# Building a nanobody interface on a YcfA family protein, step by step

The target is a YcfA family protein, and the binder is a nanobody. Residue numbers run sequentially along each chain.

Target sequence: MGKYEKLLFQILRGSSDANISFSDLVKLLSHFGFEMRVKGSHHIFRKDGVEERPNLQKEGSKAKPYQVKQVRNLILKYKLGDEE

Starting nanobody: QVQLVESGGGLVQAGGSLRLSCAASGILSSFYYAGWYRQAPGKERELVAGIILSFGATYYADSVKGRFTISRDNAKNTVYLQMNSLKPEDTAVYYCAADYSPGGEYSYWGQGTQVTVSS

The two are predicted to dock like this:
């Protein structure tokens, strides 16, 4: 995945948080092995080995910056997408 | 306080290689992000390659993929740009930039080093 590599870099760089597609953010979490459950507009994620259970509420086509920051922090904490 | 100093630029024949270095006067491991940018006369500055120093994720502009490689040497507090298969279109002033945190604009810039690729 070249698409996910570019998205991962964009999220980690942090300069475009207002311009991340909500669906792309959801797809990225799925790519990292999170299971998703939808409850109304809430998208609830779970993965073995990850303590957090992100709850992302869809409010339009763009993710909110705080949601992007939340995912960035998970990526950094658990090294999600690190080639190791 | 922190200064970035680029080196390694110069004149090279098309098809040749150069390695640019960006030496930090402070602690490189304290930076979150480093990137190489370039600006040709009459053009806007563009991001060529970037690296998330705490993570290792990299980015390359489409025009340089497969030819340029960004890397770091923690022991030397230096970020590199290996440029292979150079083309006249790569002629520009190359700048190193680094930031301490996500989401910030670049905080520190070098003065630039000229790369000229002759046909």
């Amino acid at each position: 995945m070249g698409k996910y590599e570019k998205l991962l870099f964009q999220i980690l760089r942090g300069s475009s948080d207002a311009n991340i597609s909500f669906s792309d953010l959801v797809k990225l979490l799925s790519h990292f092995g999170f299971e998703m459950r939808v409850k109304g507009s809430h998208h609830i994620f779970r993965k073995d080995g990850v303590e957090e259970r992100p709850n992302l509420q869809k409010e339009g086509s763009k993710a909110k910056p705080y949601q992007v920051k939340q995912v960035r922090n998970l990526i950094l904490k658990y090294k999600l997408g690190d080639e190791e | 306080q922190v200064q970035l100093v680029e080196s390694g630029g110069g004149l090279v024949q098309a098809g040749g290689s150069l390695r640019l270095s960006c030496a930090a006067s402070g602690i490189l491991s304290s930076f979150y992000y480093a990137g190489w940018y370039r600006q040709a006369p009459g053009k806007e500055r563009e991001l060529v390659a970037g690296i998330i120093l705490s993570f290792g994720a990299t980015y390359y502009a489409d025009s340089v993929k497969g030819r340029f490689t960004i890397s770091r040497d923690n022991a030397k507090n230096t970020v590199y740009l290996q440029m292979n298969s150079l083309k006249p279109e790569d002629t520009a002033v190359y700048y190193c930039a680094a930031d301490y945190s996500p989401g910030g604009e670049y905080s520190y810039w070098g003065q630039g080093t000229q790369v000229t690729v002759s046909s």

Every structure and every binding outcome described here was computed; none was measured.

## CDR2 against L12 and F9

Step 1 combined four substitutions: G50M, F55G and Y59L in CDR2, and G103I in CDR3. Together, they were predicted to hurt binding badly relative to the parent, here the starting design, so none was kept. In the parent, the binder's F55 lay against the target's L12, I75, L76, K79, G81 and D82, Y59 rested on F9, and G103 shared a backbone-to-backbone hydrogen bond with R13. The variant gave no pose reliable enough to read contacts from. A likely contributor is F55G, since glycine has no side chain to cover that broad patch.

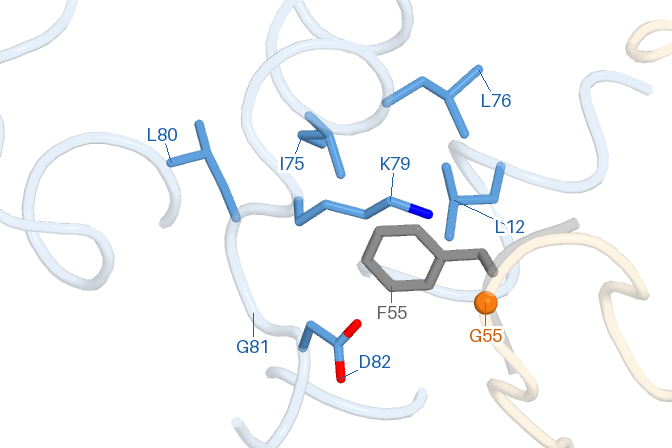
F55G laid onto the earlier design's pose, with the old side chain in gray, the new residue in orange and target residues including L12, I75, L76 and K79 in blue. Here and below, any dashes link polar atoms that lie close in one sampled model; a bond that most other predictions lack is treated as absent in the text.

Step 2 paired F55R with Y59E, both in CDR2. The thing to know about this pair is that it was predicted to weaken the interaction with the target severely, and the starting design remained the parent. Both positions had offered aromatic rings, F55 to the patch around L12 and L76, and Y59 to the target's F9. The variant's modelled complex was too uncertain to show what replaced those contacts. Charged side chains probably suit such largely nonpolar surroundings poorly.

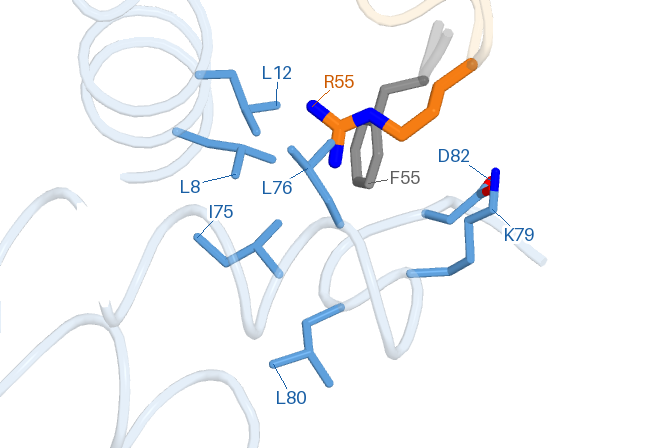
F55R laid onto the earlier design's pose, near target residues L12, I75, L76, K79 and D82.

Step 3 brought in I52F and Y59Q, again in CDR2. Scored against the parent, the variant drew a detrimental verdict: predicted binding was worse, and the parent stood. The contacts changed little. F52 still met the target's F9, L12 and R13, as I52 had, and Q59 still reached F9. The binder's A57 gained contact with F9, while Y33 in CDR1 lost its own. Glutamine may simply be a poorer neighbor for F9 than tyrosine's aromatic ring.

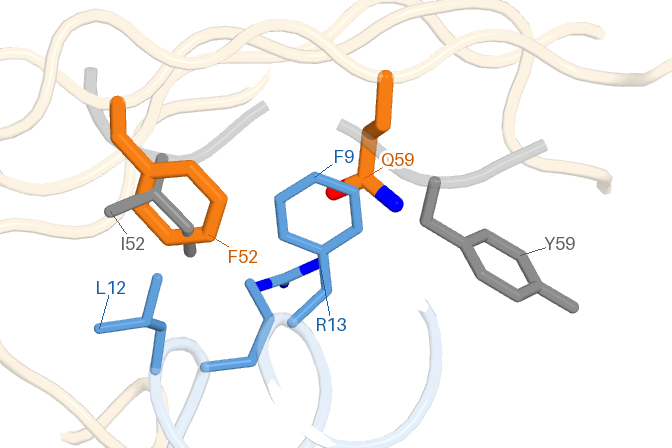
I52F and Y59Q beside target residues F9, L12 and R13.

Step 4 joined S54R and A57F, two more CDR2 substitutions. This variant was predicted to bind more strongly than the parent, and it became the new parent. The binder's S54 had only grazed L76 and K79, and R54 made no more than slight contact with K79. Position 57 changed more: A57 had scarcely reached F9 and L12, whereas F57 lay firmly against L8, F9 and L12. Y59 also gained contacts with E5 and K6. The larger nonpolar side chain at 57 plausibly helped, though the two substitutions were not separated.

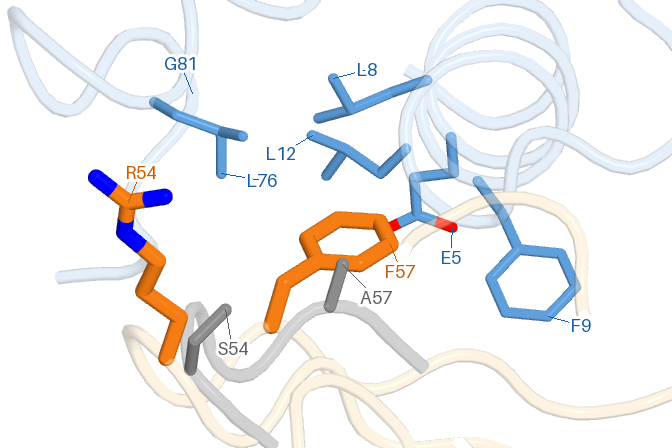
A57F and S54R, with target residues E5, L8, F9, L12, L76 and G81.

## CDR1 tyrosines and their CDR2 neighbors

Step 5 changed Y32R and Y33Q in CDR1 along with F57K and T58Y in CDR2. Applied to this binder, the set was expected to yield a much looser binder of the target, and it was dropped. Y32 had been hydrogen-bonded through its side chain to the backbone of the target's L12 while also resting on L12 and L76. Y33 had covered F9 and R13, and T58 had no steady contact. No dependable pose emerged for the variant. One plausible problem is K57, which put a charge where F57 had met L8, F9 and L12.

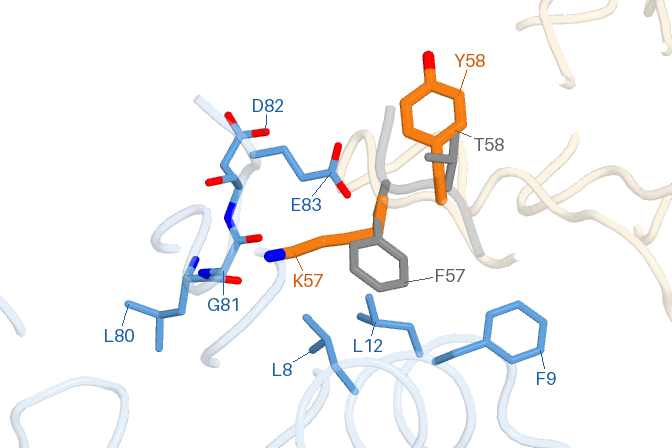
F57K and T58Y laid onto the earlier design's pose, near target residues L8, F9, L12, G81 and D82.

Step 6 tried Y33G in CDR1 with F55Y in CDR2. The computed effect on binding was strongly unfavorable, and the parent was unchanged. Y33 had rested on the target's F9 and R13, and F55 had spanned L12, I75, L76, K79 and D82. The model again failed to settle on a trustworthy arrangement. Glycine at 33 leaves nothing to cover F9, which may account for much of the loss. F55Y kept an aromatic ring, so its own contribution stays open.

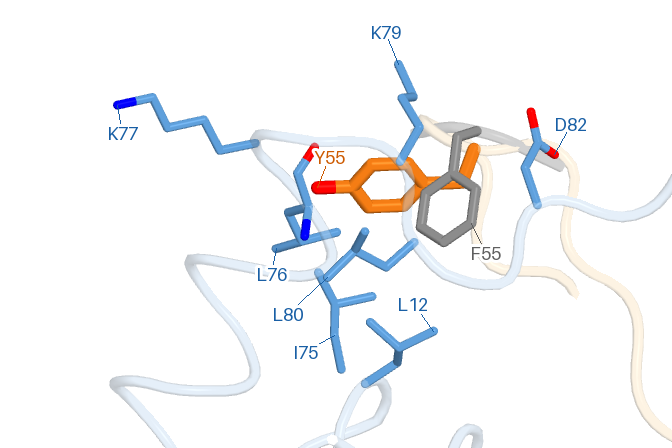
F55Y laid onto the earlier design's pose, near target residues L12, I75, L76, K77, K79, L80 and D82.

Step 7 combined Y32R in CDR1 with I52E in CDR2. The pair was predicted to hurt binding badly, so neither substitution was carried forward. This time the binder adopted a different pose. Y32 had held the L12 backbone and lain against L12 and L76; R32 made only glancing contact with D82. I52 had sat against L12, while E52 did little more than graze L76. An acidic side chain is probably a poor stand-in for isoleucine beside a leucine.

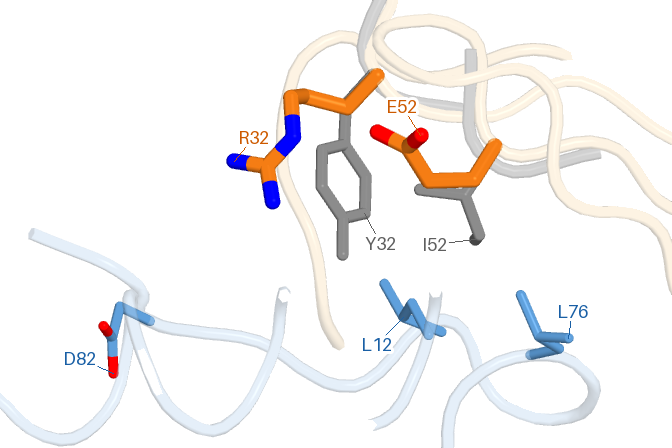
Y32R and I52E, with the old binder laid onto the new pose, near target residues L12, L76 and D82.

## CDR2 and CDR3 together

Step 8 gathered Y32L in CDR1, F57W in CDR2, and D99Q and P102E in CDR3. The thing to know about this set is that it was predicted to weaken the interaction greatly, leaving the parent in place. Besides the contacts of Y32 and F57, the parent had a salt bridge between the binder's D99 and the target's R13, and P102 rested on R72. None could be traced in the variant, whose pose was not dependable. Glutamine carries no charge, so losing the attraction to R13 may have contributed. The set doesn't show how tryptophan at 57 would do alone.

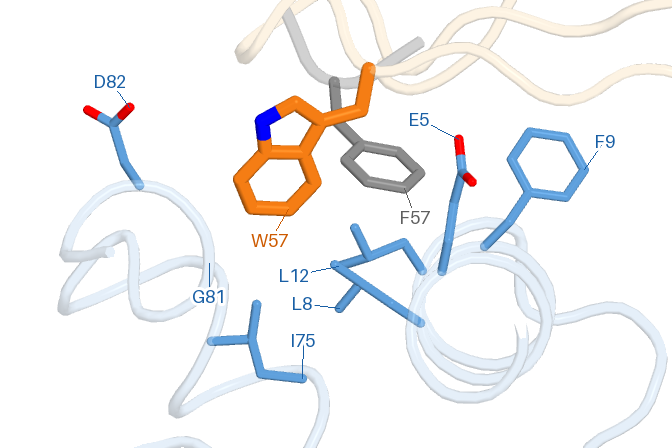
F57W near target residues E5, L8, F9, L12, I75, G81 and D82.

Step 9 put F55D and Y59F into CDR2. The verdict from scoring was detrimental, with predicted binding far below the parent's, and both were discarded. F55 had covered L12, I75, L76, K79 and D82, and Y59 had touched E5, K6 and F9. The model gave no firm placement for either new side chain. Aspartate is small and negatively charged, so it probably could not replace phenylalanine on this patch. Whether Y59F mattered cannot be told from the pair.

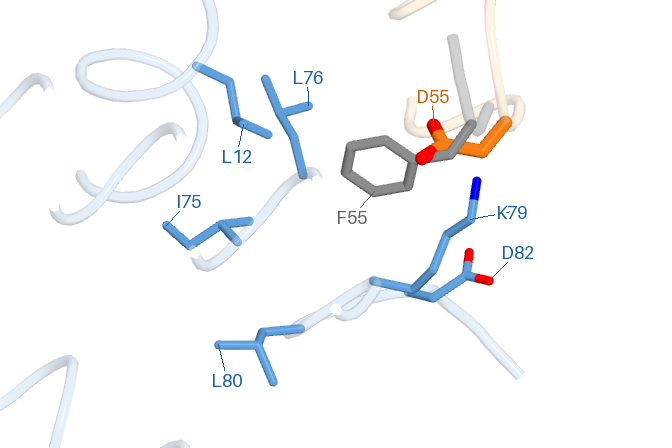
F55D laid onto the earlier design's pose, near target residues L12, I75, L76, K79, L80 and D82.

Step 10 made F57S and Y59A, both in CDR2. The variant was predicted to bind far more weakly than the parent, which therefore stayed. S57 only skimmed F9 and L12, where F57 had lain against L8, F9 and L12. A59 kept F9 but gave up E5 and K6. The binder's I52 gained F9 and R13, while L47 lost F9 and K65 lost a salt bridge with E5. Two large aromatic side chains became small ones, and the lost contact area is a reasonable explanation.

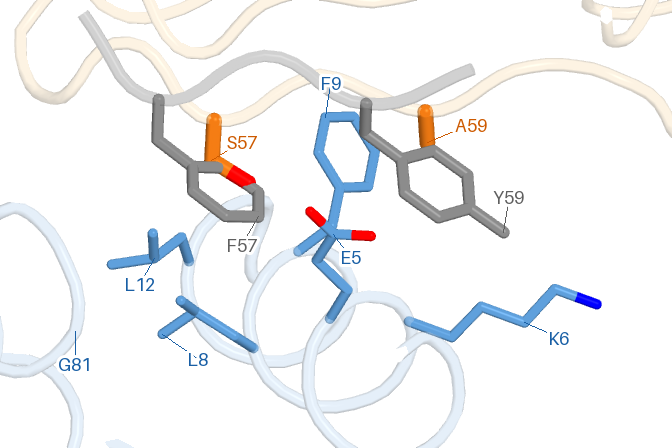
F57S and Y59A near target residues E5, K6, L8, F9, L12 and G81.

Step 11 changed F31L in CDR1, F55W and F57V in CDR2, and Y106N in CDR3. Applied to this binder, the set was predicted to yield a tighter binder of the target, and it became the new parent. W55 covered the patch F55 had used, added G81, and formed a side-chain hydrogen bond to the backbone of L80. V57 met E5, L8 and F9. N106 formed a hydrogen bond with R13, where Y106 had no steady contact; position 31 had none before or after. Tryptophan's larger aromatic surface may have helped, but credit belongs to the set.

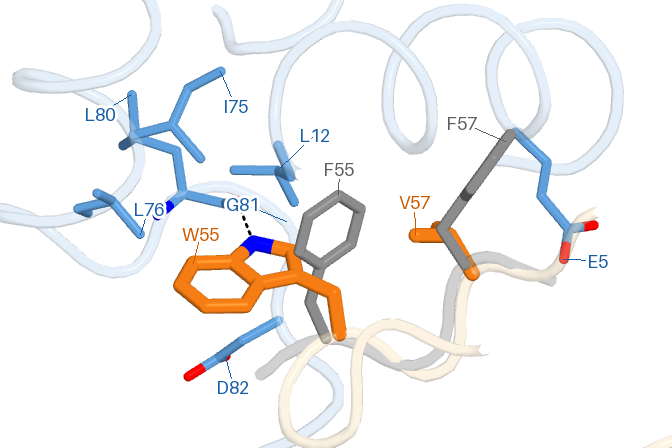
F55W and F57V, with the old binder laid onto the new pose, near target residues E5, L12, I75, L76, L80, G81 and D82.

## Around W55 and the R13 contacts

Step 12 introduced G56N and V57R in CDR2. The predicted effect on binding was strongly unfavorable, and the parent was retained. R57 gained some attractive contacts: a side-chain hydrogen bond to the backbone of G81 and a salt bridge with D82, plus contact with L12. But V57's contacts with E5, L8 and F9 disappeared, as did Y32's with L76, I52's with R13 and R54's with K79. G56 had only brushed E5 and E83, and N56 had no steady contact. The new charge pairing probably did not repay the lost nonpolar contact.

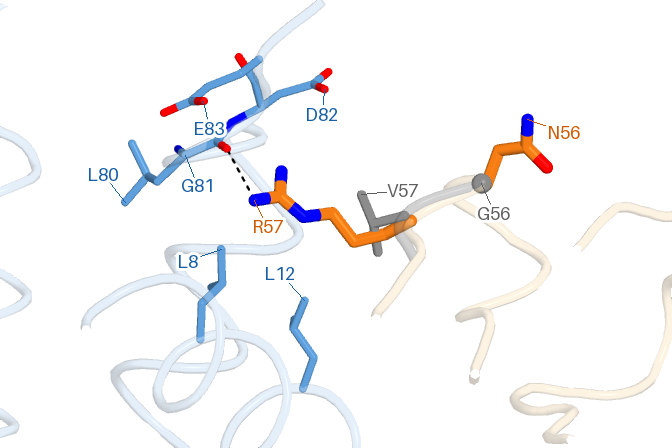
V57R and G56N, with the old binder laid onto the new pose, near target residues L8, L12, L80, G81, D82 and E83.

Step 13 put W55F in CDR2 and N106Y in CDR3. Together they were predicted to hurt binding, and the parent was kept. F55 covered the same six target residues as W55 but lost the hydrogen bond to the L80 backbone. Y106 lost the one N106 had made with R13. Salt bridges from the binder's R54 to D82 and from its R72 to E83 also vanished. Fewer polar contacts may explain the drop, without showing which substitution cost more.

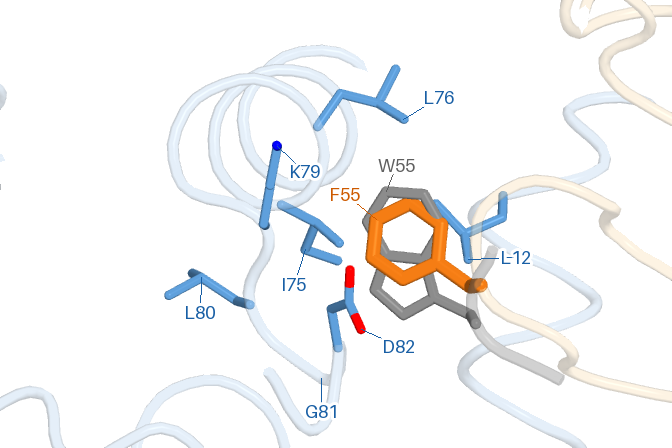
W55F near target residues L12, I75, L76, K79, L80, G81 and D82.

Step 14 combined Y33F in CDR1 with P102G in CDR3. The thing to know about this pair is that it was predicted to weaken the interaction with the target, so the parent held. F33 still lay against F9 and R13, just as Y33 had. G102 merely skimmed L12 and R13, whereas P102 had rested on the target's R72. The binder's Y37 gained a hydrogen bond with R13, though the prediction still came out worse. Glycine's missing side chain offers a simple, tentative reason for the lost R72 contact.

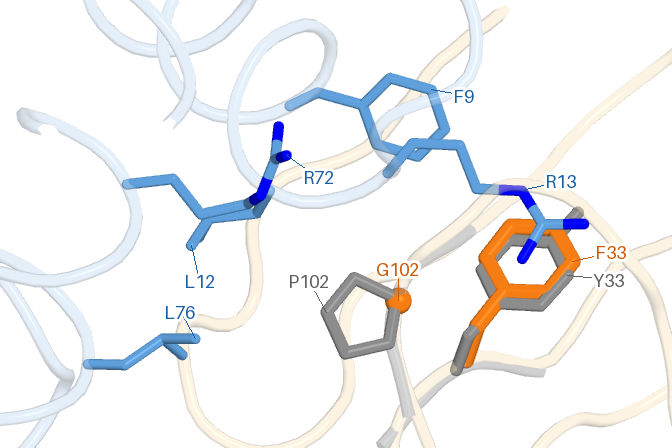
Y33F and P102G near target residues F9, L12, R13, R72 and L76.

Step 15 tested I52F in CDR2 with N106Y in CDR3. The scored verdict was detrimental: binding was predicted to be much worse than the parent's, and neither was kept. F52 met F9, L12 and R13, exactly as I52 had, yet the pose shifted. N106's hydrogen bond with R13 was lost, along with W55's to the L80 backbone, R54's contact with K79 and its salt bridge with D82. Phenylalanine's extra bulk may have been hard to accommodate at 52.

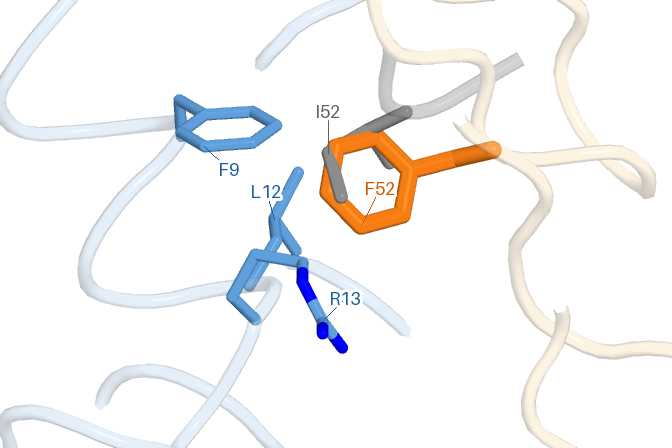
I52F near target residues F9, L12 and R13.

## Y32 and R54

Step 16 changed Y32M in CDR1 and R54A in CDR2. This variant was predicted to bind less strongly than the parent, which stayed in place. M32 only grazed L76 and no longer held the L12 backbone. R54 had rested on K79 and paired with D82; A54 kept just the backbone-to-backbone hydrogen bond with E83. In CDR3, D99 lost its salt bridge with R13, and G104 lost a backbone hydrogen bond to the same residue. Alanine has no charge to offer D82, a likely part of the cost.

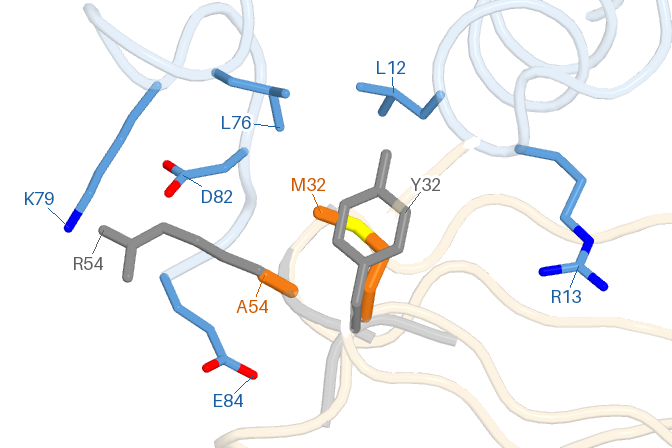
R54A and Y32M near target residues L12, R13, L76, K79, D82 and E84.

Step 17 changed the same positions differently, with Y32I and R54K. Applied to this binder, the pair was predicted to yield a much looser binder, and the parent survived again. No reliable pose was available to show where the new side chains went. Lysine keeps arginine's positive charge, so lost charge is unlikely to be the reason here. Isoleucine, however, cannot make the side-chain hydrogen bond that Y32 made to L12, and that may have mattered.

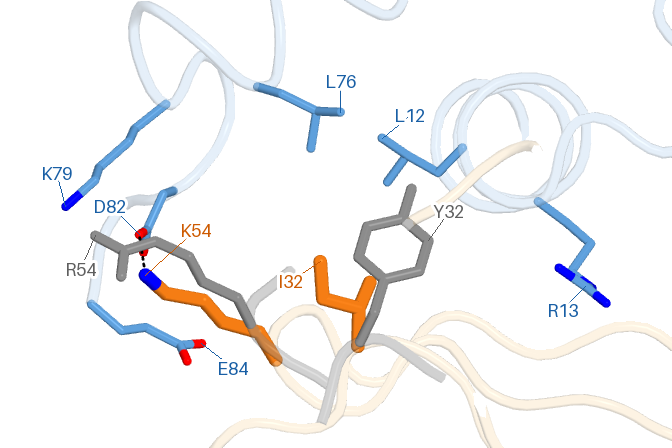
R54K and Y32I near target residues L12, R13, L76, K79, D82 and E84.

## The middle of CDR3

Step 18 joined Y100E and S101G in CDR3. The computed effect on binding was favorable, and both were carried forward. The contacts do not explain why. Neither Y100 nor E100 had a steady contact with the target, and G101 touched R13 as lightly as S101 had.

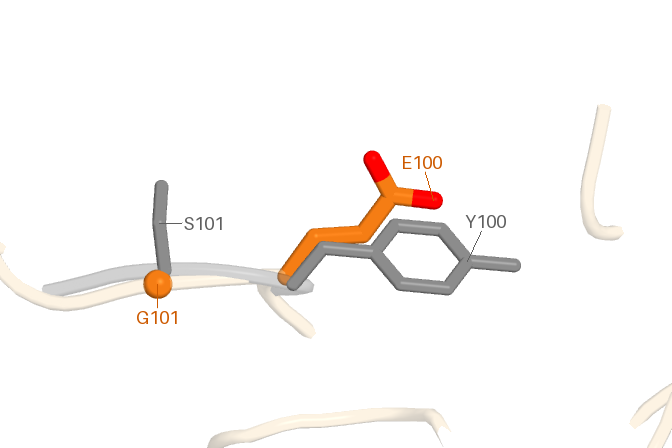
S101G and Y100E, with no target residue close enough to be drawn.

That was the last step, and its variant was the best design overall, with predicted binding far better than the starting nanobody's.

Final design: QVQLVESGGGLVQAGGSLRLSCAASGILSSLYYAGWYRQAPGKERELVAGIILRWGVTYYADSVKGRFTISRDNAKNTVYLQMNSLKPEDTAVYYCAADEGPGGENSYWGQGTQVTVSS

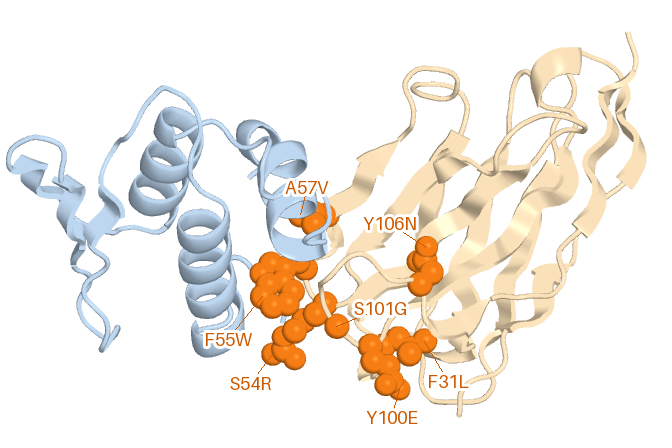
The whole final complex, with the target in pale blue, the binder in pale orange, and the side chains that differ from the start as orange spheres.

## What this target wants from a binder

The predictions favor a broad aromatic side chain at 55, covering L12, I75, L76 and K79. Tryptophan appeared in an improving set, and returning to phenylalanine, alongside N106Y, was worse. Glycine, arginine, aspartate and tyrosine all appeared in much weaker variants, though never alone.

Position 57 favors a nonpolar side chain against L8 and F9. Phenylalanine and then valine came in with improving sets, while lysine, arginine, serine and tryptophan came in with losing ones. The tryptophan result is especially hard to assign. At 52, isoleucine is the favored choice: phenylalanine lost twice despite keeping the same contacts, and glutamate lost too, always in company.

Tyrosine is favored at 32, 33 and 59. At 32 it holds the L12 backbone and covers L12 and L76, and every set that replaced it did worse. At 33 and 59 it lies against F9, and no replacement set improved on it, though none isolated either position.

Charge is best placed at the rim. R54 pairs with D82 and E84, and D99 pairs with R13, which also shares a hydrogen bond with N106. Proline at 102 is worth keeping against R72. These preferences are provisional, because the substitutions were tested in combination.

What to avoid is charge at 52, 55 or 57, or a very small side chain at 55 or 57. Even new polar contacts did not rescue arginine at 57. Finally, E100 and G101 are favored as a pair, but for reasons the contacts leave unexplained, so they make a weak basis for a general rule.